Researcher: The site on this target, the Pathogenicity locus protein from Alphaproteobacteria, mixes valines and tryptophans with aspartates and arginines. A binder has to cover greasy surface without stranding charged groups away from water.

The target sequence is: MKLPLHDDERRALRGARVRLGDVADLGADALGQATGIAPARCAELTALARFQRLGSVGPSLAADLWRLGYADVENLCGENPAQMYTQFCELVGQRVDPCVEDVFRCAVAQAQNPELPEEQRQWWFWTPMRGQARVDEASPGR

The starting minibinder, 66 residues long, is: QSAAERYREKFVEEFAALSLDELREAFTPLKAFEDELRDLIEAARERFRRDGMDEKLEILEEIFGQ

Here is the predicted structure of the unmutated complex.
């Protein structure tokens, strides 16, 4: 897991003995109290760390979810992955690879079901569902 | 590099890192969705060809007929 830390933020985490692996569990308030990093930045770093706990979501896709306005994993519940993909292409100003929608669908599914089986935490499991507005429980035989 | 190229390269890297069995498991159910995956499949073939990953290339040929 990687976080987009500036040098002063990296030093602040080191000085407070906060590991990158601790950020998601600490949360934004505790992170700010321990490090002195500004509250809005702590919210961002916490969200990025929490998104990366989801299968198929690396540092880049976590940043994409933040850019779309999602502040925590819970905020993905009930979202429309096809609309997330369209909105992201608009935000970037060009069409990105359509497998990005599959990752968004995988992320929404994991947010809605924390006990999702491992094979369903792989984004390619969701390719058959492209364009569907809602994330149901895995659809057998699709 | 463009955003489209950046994401496609990341997906190809994931397939390059899979075992042969994992790659076969990932793509076998996706045979019916070849058109939806065309750009990714072509990028994966190009990468496997360039890097000499002949067994992975053979798996894609078995599944997608190319």
């Amino acid at each position: 897991m990687k976080l987009p830390l500036h040098d002063d933020e990296r030093r602040a985490l080191r000085g407070a003995r906060v590991r990158l692996g601790d950020v998601a569990d600490l949360g934004a308030d505790a992170l700010g109290q321990a490090t002195g990093i500004a509250p809005a930045r702590c919210a961002e770093l916490t969200a990025l760390a929490r998104f990366q706990r989801l299968g198929s979501v690396g540092p880049s896709l976590a940043a994409d979810l933040w850019r779309l306005g999602y502040a925590d994993v819970e905020n993905l519940c009930g979202e429309n992955p096809a609309q997330m993909y369209t909105q992201f292409c608009e935000l970037v100003g060009q069409r990105v690879d359509p497998c990005v929608e599959d990752v968004f669908r995988c992320a929404v599914a994991q947010a809605q079901n924390p006990e999702l089986p491992e094979e369903q935490r792989q984004w390619w499991f969701w390719t058959p569902m492209r364009g569907q507005a809602r994330v149901d429980e895995a659809s057998p035989g699709r | 590099q463009s955003a489209a190229e950046r994401y496609r390269e990341k997906f190809v890297e994931e397939f390059a890192a899979l075992s042969l069995d994992e790659l076969r498991e990932a793509f076998t159910p996706l045979k019916a969705f070849e058109d939806e995956l065309r750009d990714l499949i072509e990028a994966a073939r190009e990468r496997f060809r360039r890097d000499g990953m002949d067994e992975k290339l053979e798996i894609l040929e078995e599944i997608f007929g190319q």

Modeller: Every structure and binding effect here is a computer prediction, with nothing measured. Each variant is compared with the parent sequence, meaning the best design up to that point.

Researcher: What does F15M do, in the binder's first helix?

Modeller: Phe15 rests against the target's Trp123 and Trp124. With methionine there, the variant is predicted to bind far worse, and no reliable complex emerges. A flexible chain probably cannot replace the broad ring face that suits these tryptophans.

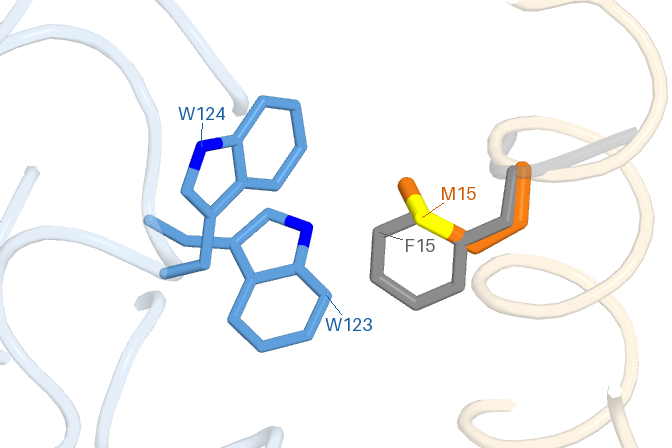
F15M laid onto the parent's pose, with the old side chain gray, the new one orange, and target residues Trp123 and Trp124 blue. Here and below, any dashes link polar atoms that lie close in one sampled model; the discussion ignores those that don't recur across predictions.

Researcher: And L30F, in the second helix?

Modeller: Leu30 lies against the target's Thr127 and Pro128. This variant comes out behind in the prediction, its placement uncertain. Phenylalanine is still hydrophobic, so its extra bulk or rigid shape is the likely problem.

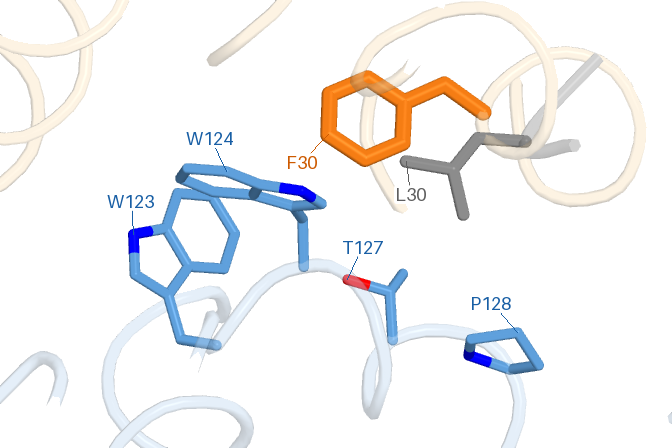
L30F overlaid on the parent's pose, beside target Trp123, Trp124, Thr127 and Pro128.

Researcher: What about F11E, in the first helix?

Modeller: Phe11 nestles among the target's Asp97, Cys99, Val100, Val103 and Trp123. The glutamate variant is predicted to bind much worse and finds no convincing fit. It would put a negative charge in a mostly nonpolar pocket, where Asp97 could also repel it.

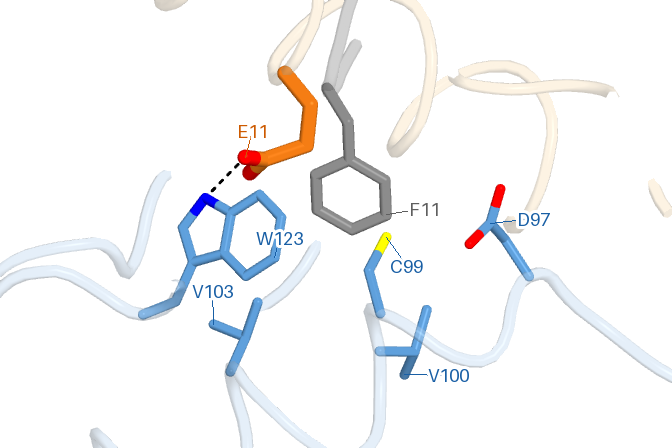
F11E among target Asp97, Cys99, Val100, Val103 and Trp123.

Researcher: How does the opposite charge, F11K, fare?

Modeller: Lysine replaces the same ring in the same pocket, and comes out far behind in the prediction. No dependable arrangement appears. Any attraction to the target's Asp97 presumably fails to repay losing the ring and burying a charge.

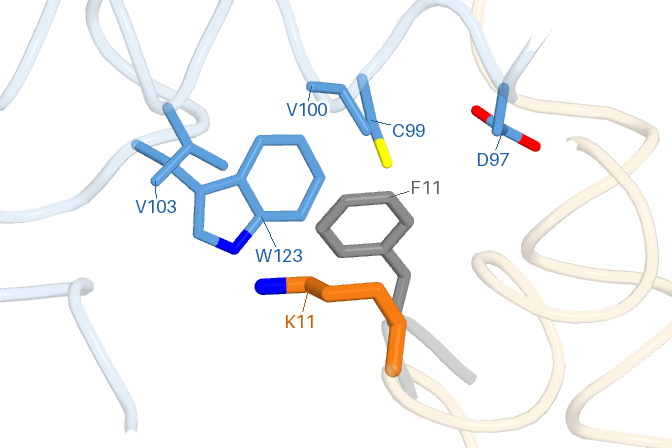
F11K with target Asp97, Cys99, Val100, Val103 and Trp123.

Researcher: And F11L?

Modeller: This exchanges the ring beside the target's valines and Trp123 for a smaller hydrophobic group. Predicted binding is far worse, with no settled pose. Greasiness alone seems insufficient, and the pocket may need phenylalanine's size and flatness.

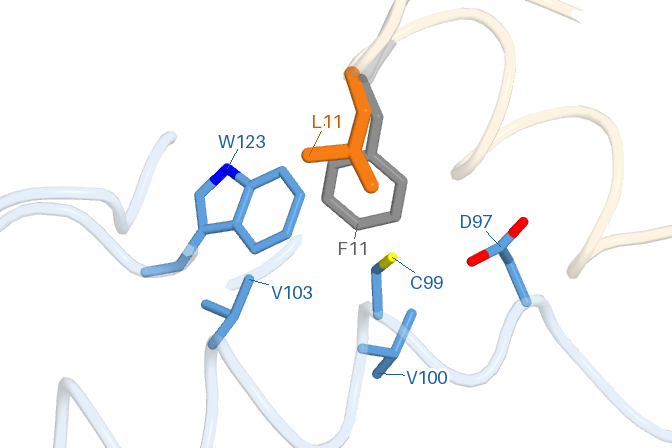
F11L placed on the parent's pose, amid target Asp97, Cys99, Val100, Val103 and Trp123.

Researcher: What happens with A3S, at the start of the first helix?

Modeller: Ala3 touches Gln94 in a target loop. The variant is predicted to bind better and becomes the parent sequence. Ser3 keeps that contact and adds a backbone hydrogen bond with Gln94, which may help secure this end of the helix.

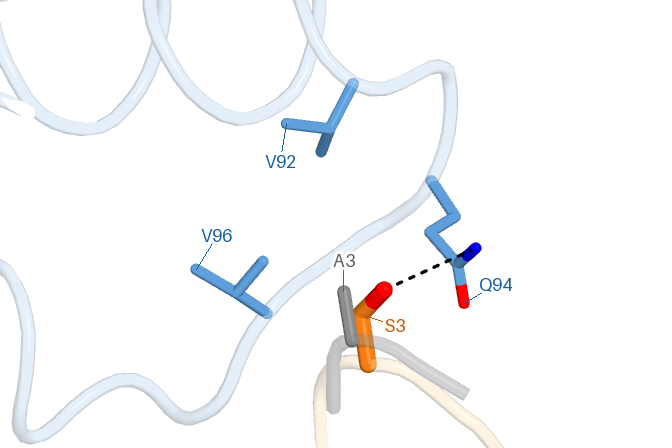
A3S near target Val92, Gln94 and Val96.

Researcher: What about its neighbour, with A4Q?

Modeller: Ala4 sits against the target's Val96. Glutamine puts the design far behind in the prediction, without a trustworthy pose. The helix probably passes so close to the loop that a methyl group fits where a long side chain cannot.

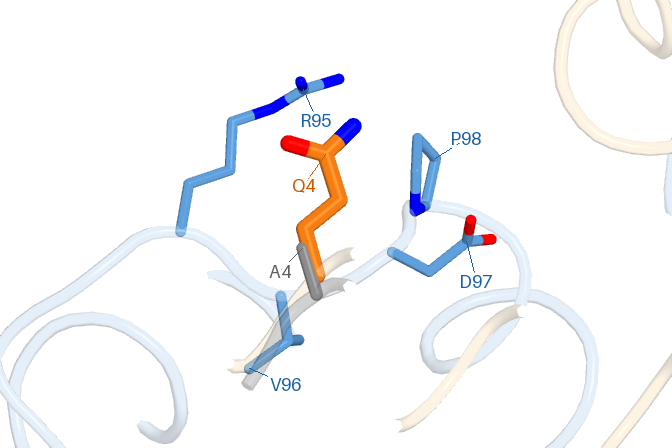
A4Q beside target Arg95, Val96, Asp97 and Pro98.

Researcher: And E25Q, in the second helix?

Modeller: Glu25 has no lasting contact with the target. The variant is predicted to bind worse. Gln25 makes no lasting contact either, while the binder's Tyr7 loses its packing against target Asp64. The contacts do not explain that distant effect.

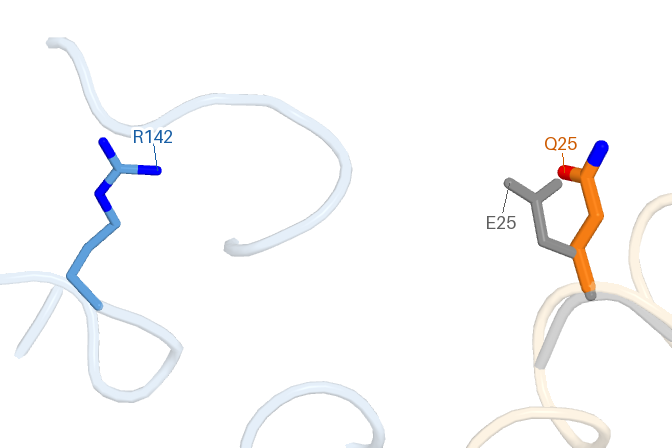
E25Q shown with target Arg142.

Researcher: Further along that helix, what does E36Y do?

Modeller: Glu36 shares a backbone hydrogen bond with the target's Arg130. The tyrosine variant comes out far behind in the prediction and cannot be placed reliably. Losing a negative charge near arginine may hurt, as may the added bulk.

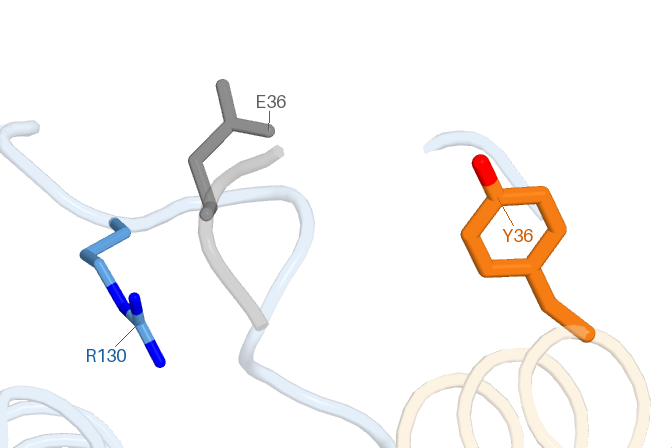
E36Y superimposed on the parent's pose, next to target Arg130.

Researcher: How does F11V compare with the parent sequence?

Modeller: It removes the ring from the pocket around target Val100 and Trp123, and is predicted to bind far worse. There is no clear docking arrangement. Short, branched valine likely leaves a cavity, consistent with all the replacements here lacking the ring's shape.

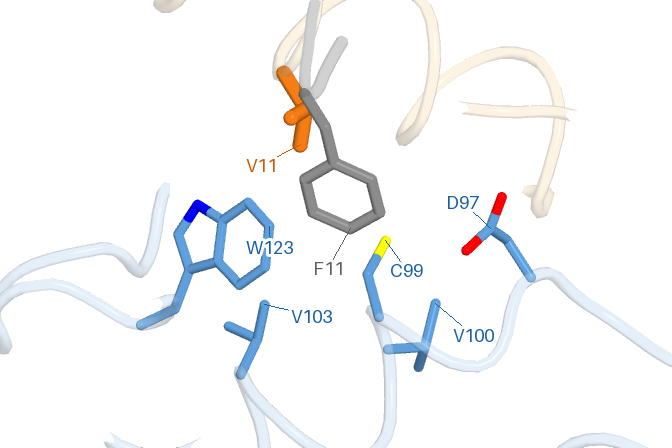
F11V facing target Asp97, Cys99, Val100, Val103 and Trp123.

Researcher: What about P29H?

Modeller: Pro29, in the second helix, has no persistent target contact in this parent sequence. Histidine falls far behind in the prediction, leaving the complex uncertain. The contacts offer no explanation, though proline may set a bend that positions the helix.

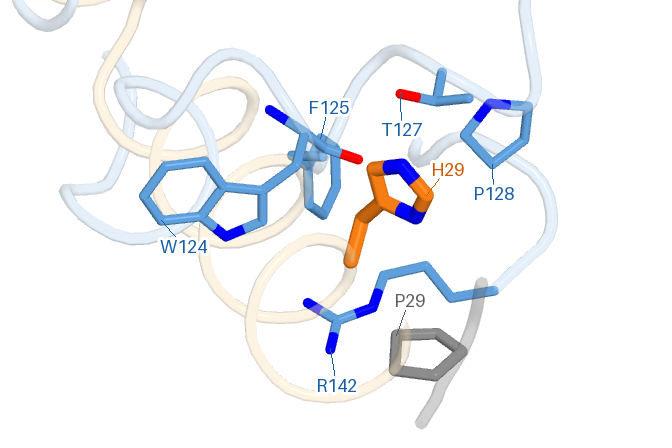
P29H laid over the parent's pose, with target Trp124, Phe125, Thr127, Pro128 and Arg142.

Researcher: And E14F, in the first helix?

Modeller: Glu14 hydrogen-bonds to the target's Trp123. This variant is predicted to bind much worse, and yields no credible pose. Phenylalanine cannot replace a carboxylate as acceptor for the tryptophan's ring NH, which suggests that this tryptophan needs a polar partner as well as nonpolar cover.

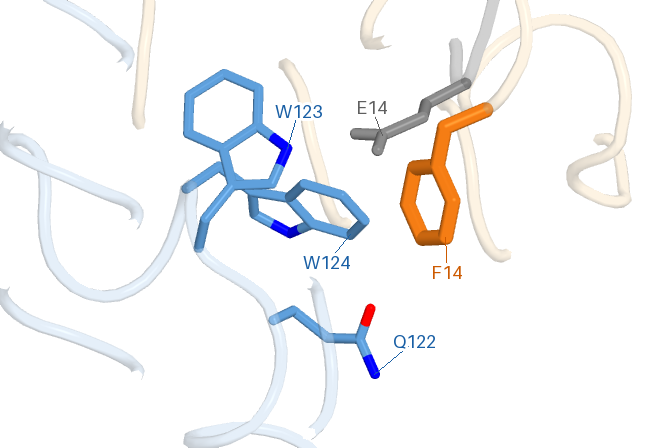
E14F beside target Gln122, Trp123 and Trp124.

Researcher: What does L37N do, in the second helix?

Modeller: Leu37 leans on the target's Thr127. The variant comes out far ahead in the prediction, so the parent sequence now carries A3S+L37N. Asn37 packs against target Pro98 and hydrogen-bonds to Arg130, whose charged group probably suits an amide neighbour better than a hydrocarbon.

Contacts also shift elsewhere. The binder's Ser2 gains a hydrogen bond to target Gln94, Ala4 gains a backbone hydrogen bond with that same residue, and Ser3 meets target Val92. The binder's Tyr7, Phe15 and Leu30 lose their packing against target Val96, Trp124 and Thr127, respectively. Part of the benefit may therefore come from the whole binder settling differently.

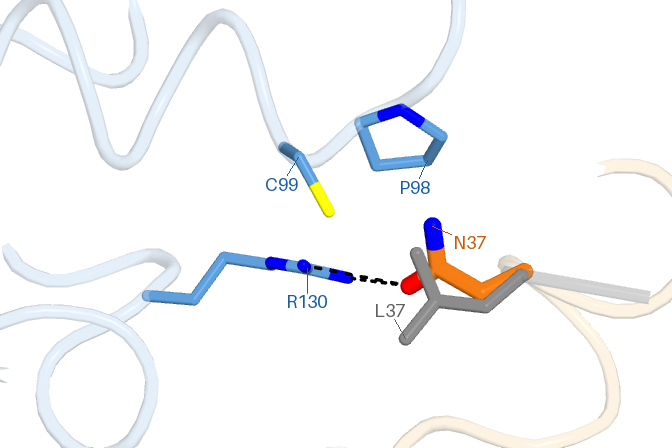
L37N with the old binder laid onto the new pose, near target Pro98, Cys99 and Arg130.

Researcher: How about Y7L, in the first helix?

Modeller: Tyr7 touches the target's Leu61, Asp64, Phe88 and Val100, and hydrogen-bonds to Asp64. The prediction is about level, so the parent sequence stays. Leu7 contacts target Phe88, Val96 and Val100. The binder's Lys10 now reaches target Leu61, and its Leu30 and Leu40 reach Cys99, while its Arg8 and Phe11 stop packing against Asp97. The new packing may offset the lost hydrogen bond.

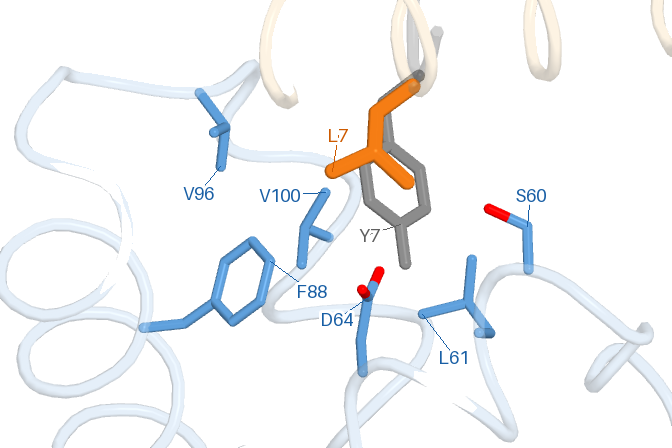
Y7L among target Ser60, Leu61, Asp64, Phe88, Val96 and Val100.

Researcher: And E22R, early in the second helix?

Modeller: Glu22 only grazes the target's Trp124. Predicted binding is essentially unchanged, and the mutation is not kept. Arg22 brushes target Gln122 and Trp124, and the binder's Glu36 loses a salt bridge it makes to target Arg130 in the parent sequence. Position 22 is probably too peripheral for its charge to matter much.

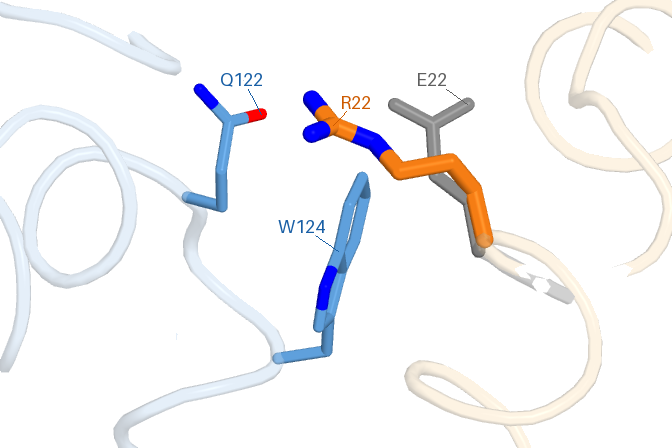
E22R near target Gln122 and Trp124.

Researcher: What happens with L30D?

Modeller: Leu30 now makes only glancing contact with the target's Cys99, Thr127 and Arg130. The aspartate variant is predicted to bind far worse, with no well-defined complex. Aspartate is costly to shield from water and poor at supporting helices. Together with L30F, this suggests a need for a nonpolar side chain of moderate size.

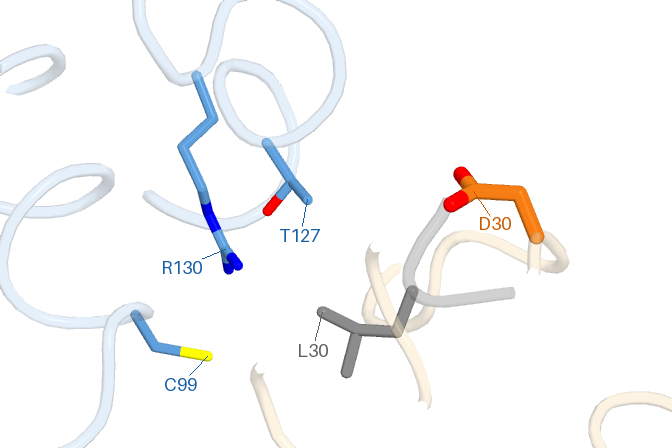
L30D set onto the parent's pose, with target Cys99, Thr127 and Arg130.

Researcher: And F15Y?

Modeller: In this parent sequence, Phe15 rests on the target's Trp123. The two designs come out roughly even in the prediction, so phenylalanine stays. Tyr15 keeps that contact, and the binder's Leu40 gains one with target Cys99. The binder's Ser2 loses its hydrogen bond to target Gln94, and its Glu36 loses the salt bridge to Arg130. Retaining a ring may explain the contrast with methionine, although that mutation has a different parent sequence.

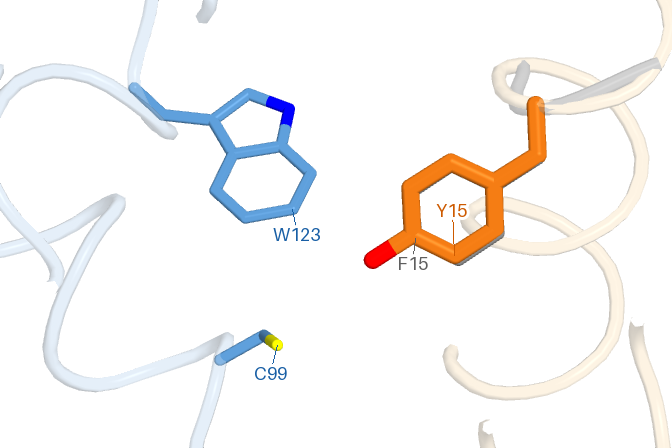
F15Y beside target Cys99 and Trp123.

Researcher: Which design is best overall?

Modeller: It is A3S+L37N, which is predicted to bind far better than the starting design and has a confidently modelled interface.

Its sequence is: QSSAERYREKFVEEFAALSLDELREAFTPLKAFEDENRDLIEAARERFRRDGMDEKLEILEEIFGQ

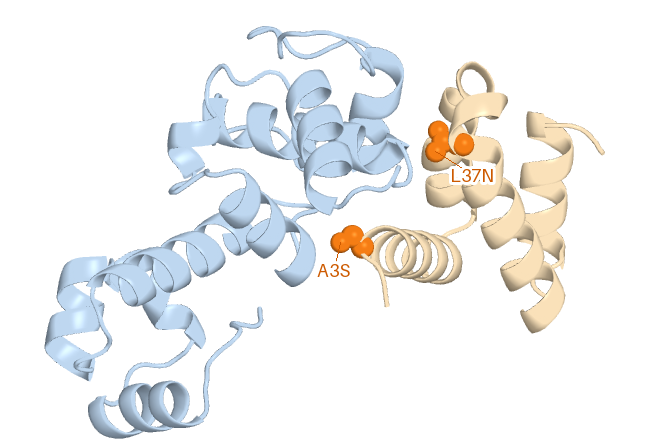
The whole final complex, with the target pale blue, the binder pale orange, and the side chains changed by A3S+L37N as orange spheres.

Researcher: So what does this target want from a binder?

Modeller: The predictions favor an aromatic centre on the binder's first helix: Phe11 in the pocket around target Val100, and phenylalanine or tyrosine at position 15 against target Trp123, with Glu14 hydrogen-bonding to that tryptophan. Binder position 7 accepts tyrosine or leucine against target Phe88 and Val100. The binder's Arg8 pairs with target Asp97, though no variant tests its contribution.

Around that centre, they favor small residues by the target's Gln94 loop, namely Ser3 and Ala4, and polar partners for the target's Arg130, namely Glu36 and Asn37. They also favor keeping the binder's Glu25, Pro29 and Leu30, a reminder that sparse contact does not make a position free to change. They disfavor removing the rings at binder positions 11 and 15, lengthening the side chain at 4, replacing the glutamates at 14 or 36 with aromatics, and putting extra bulk or a negative charge at 30.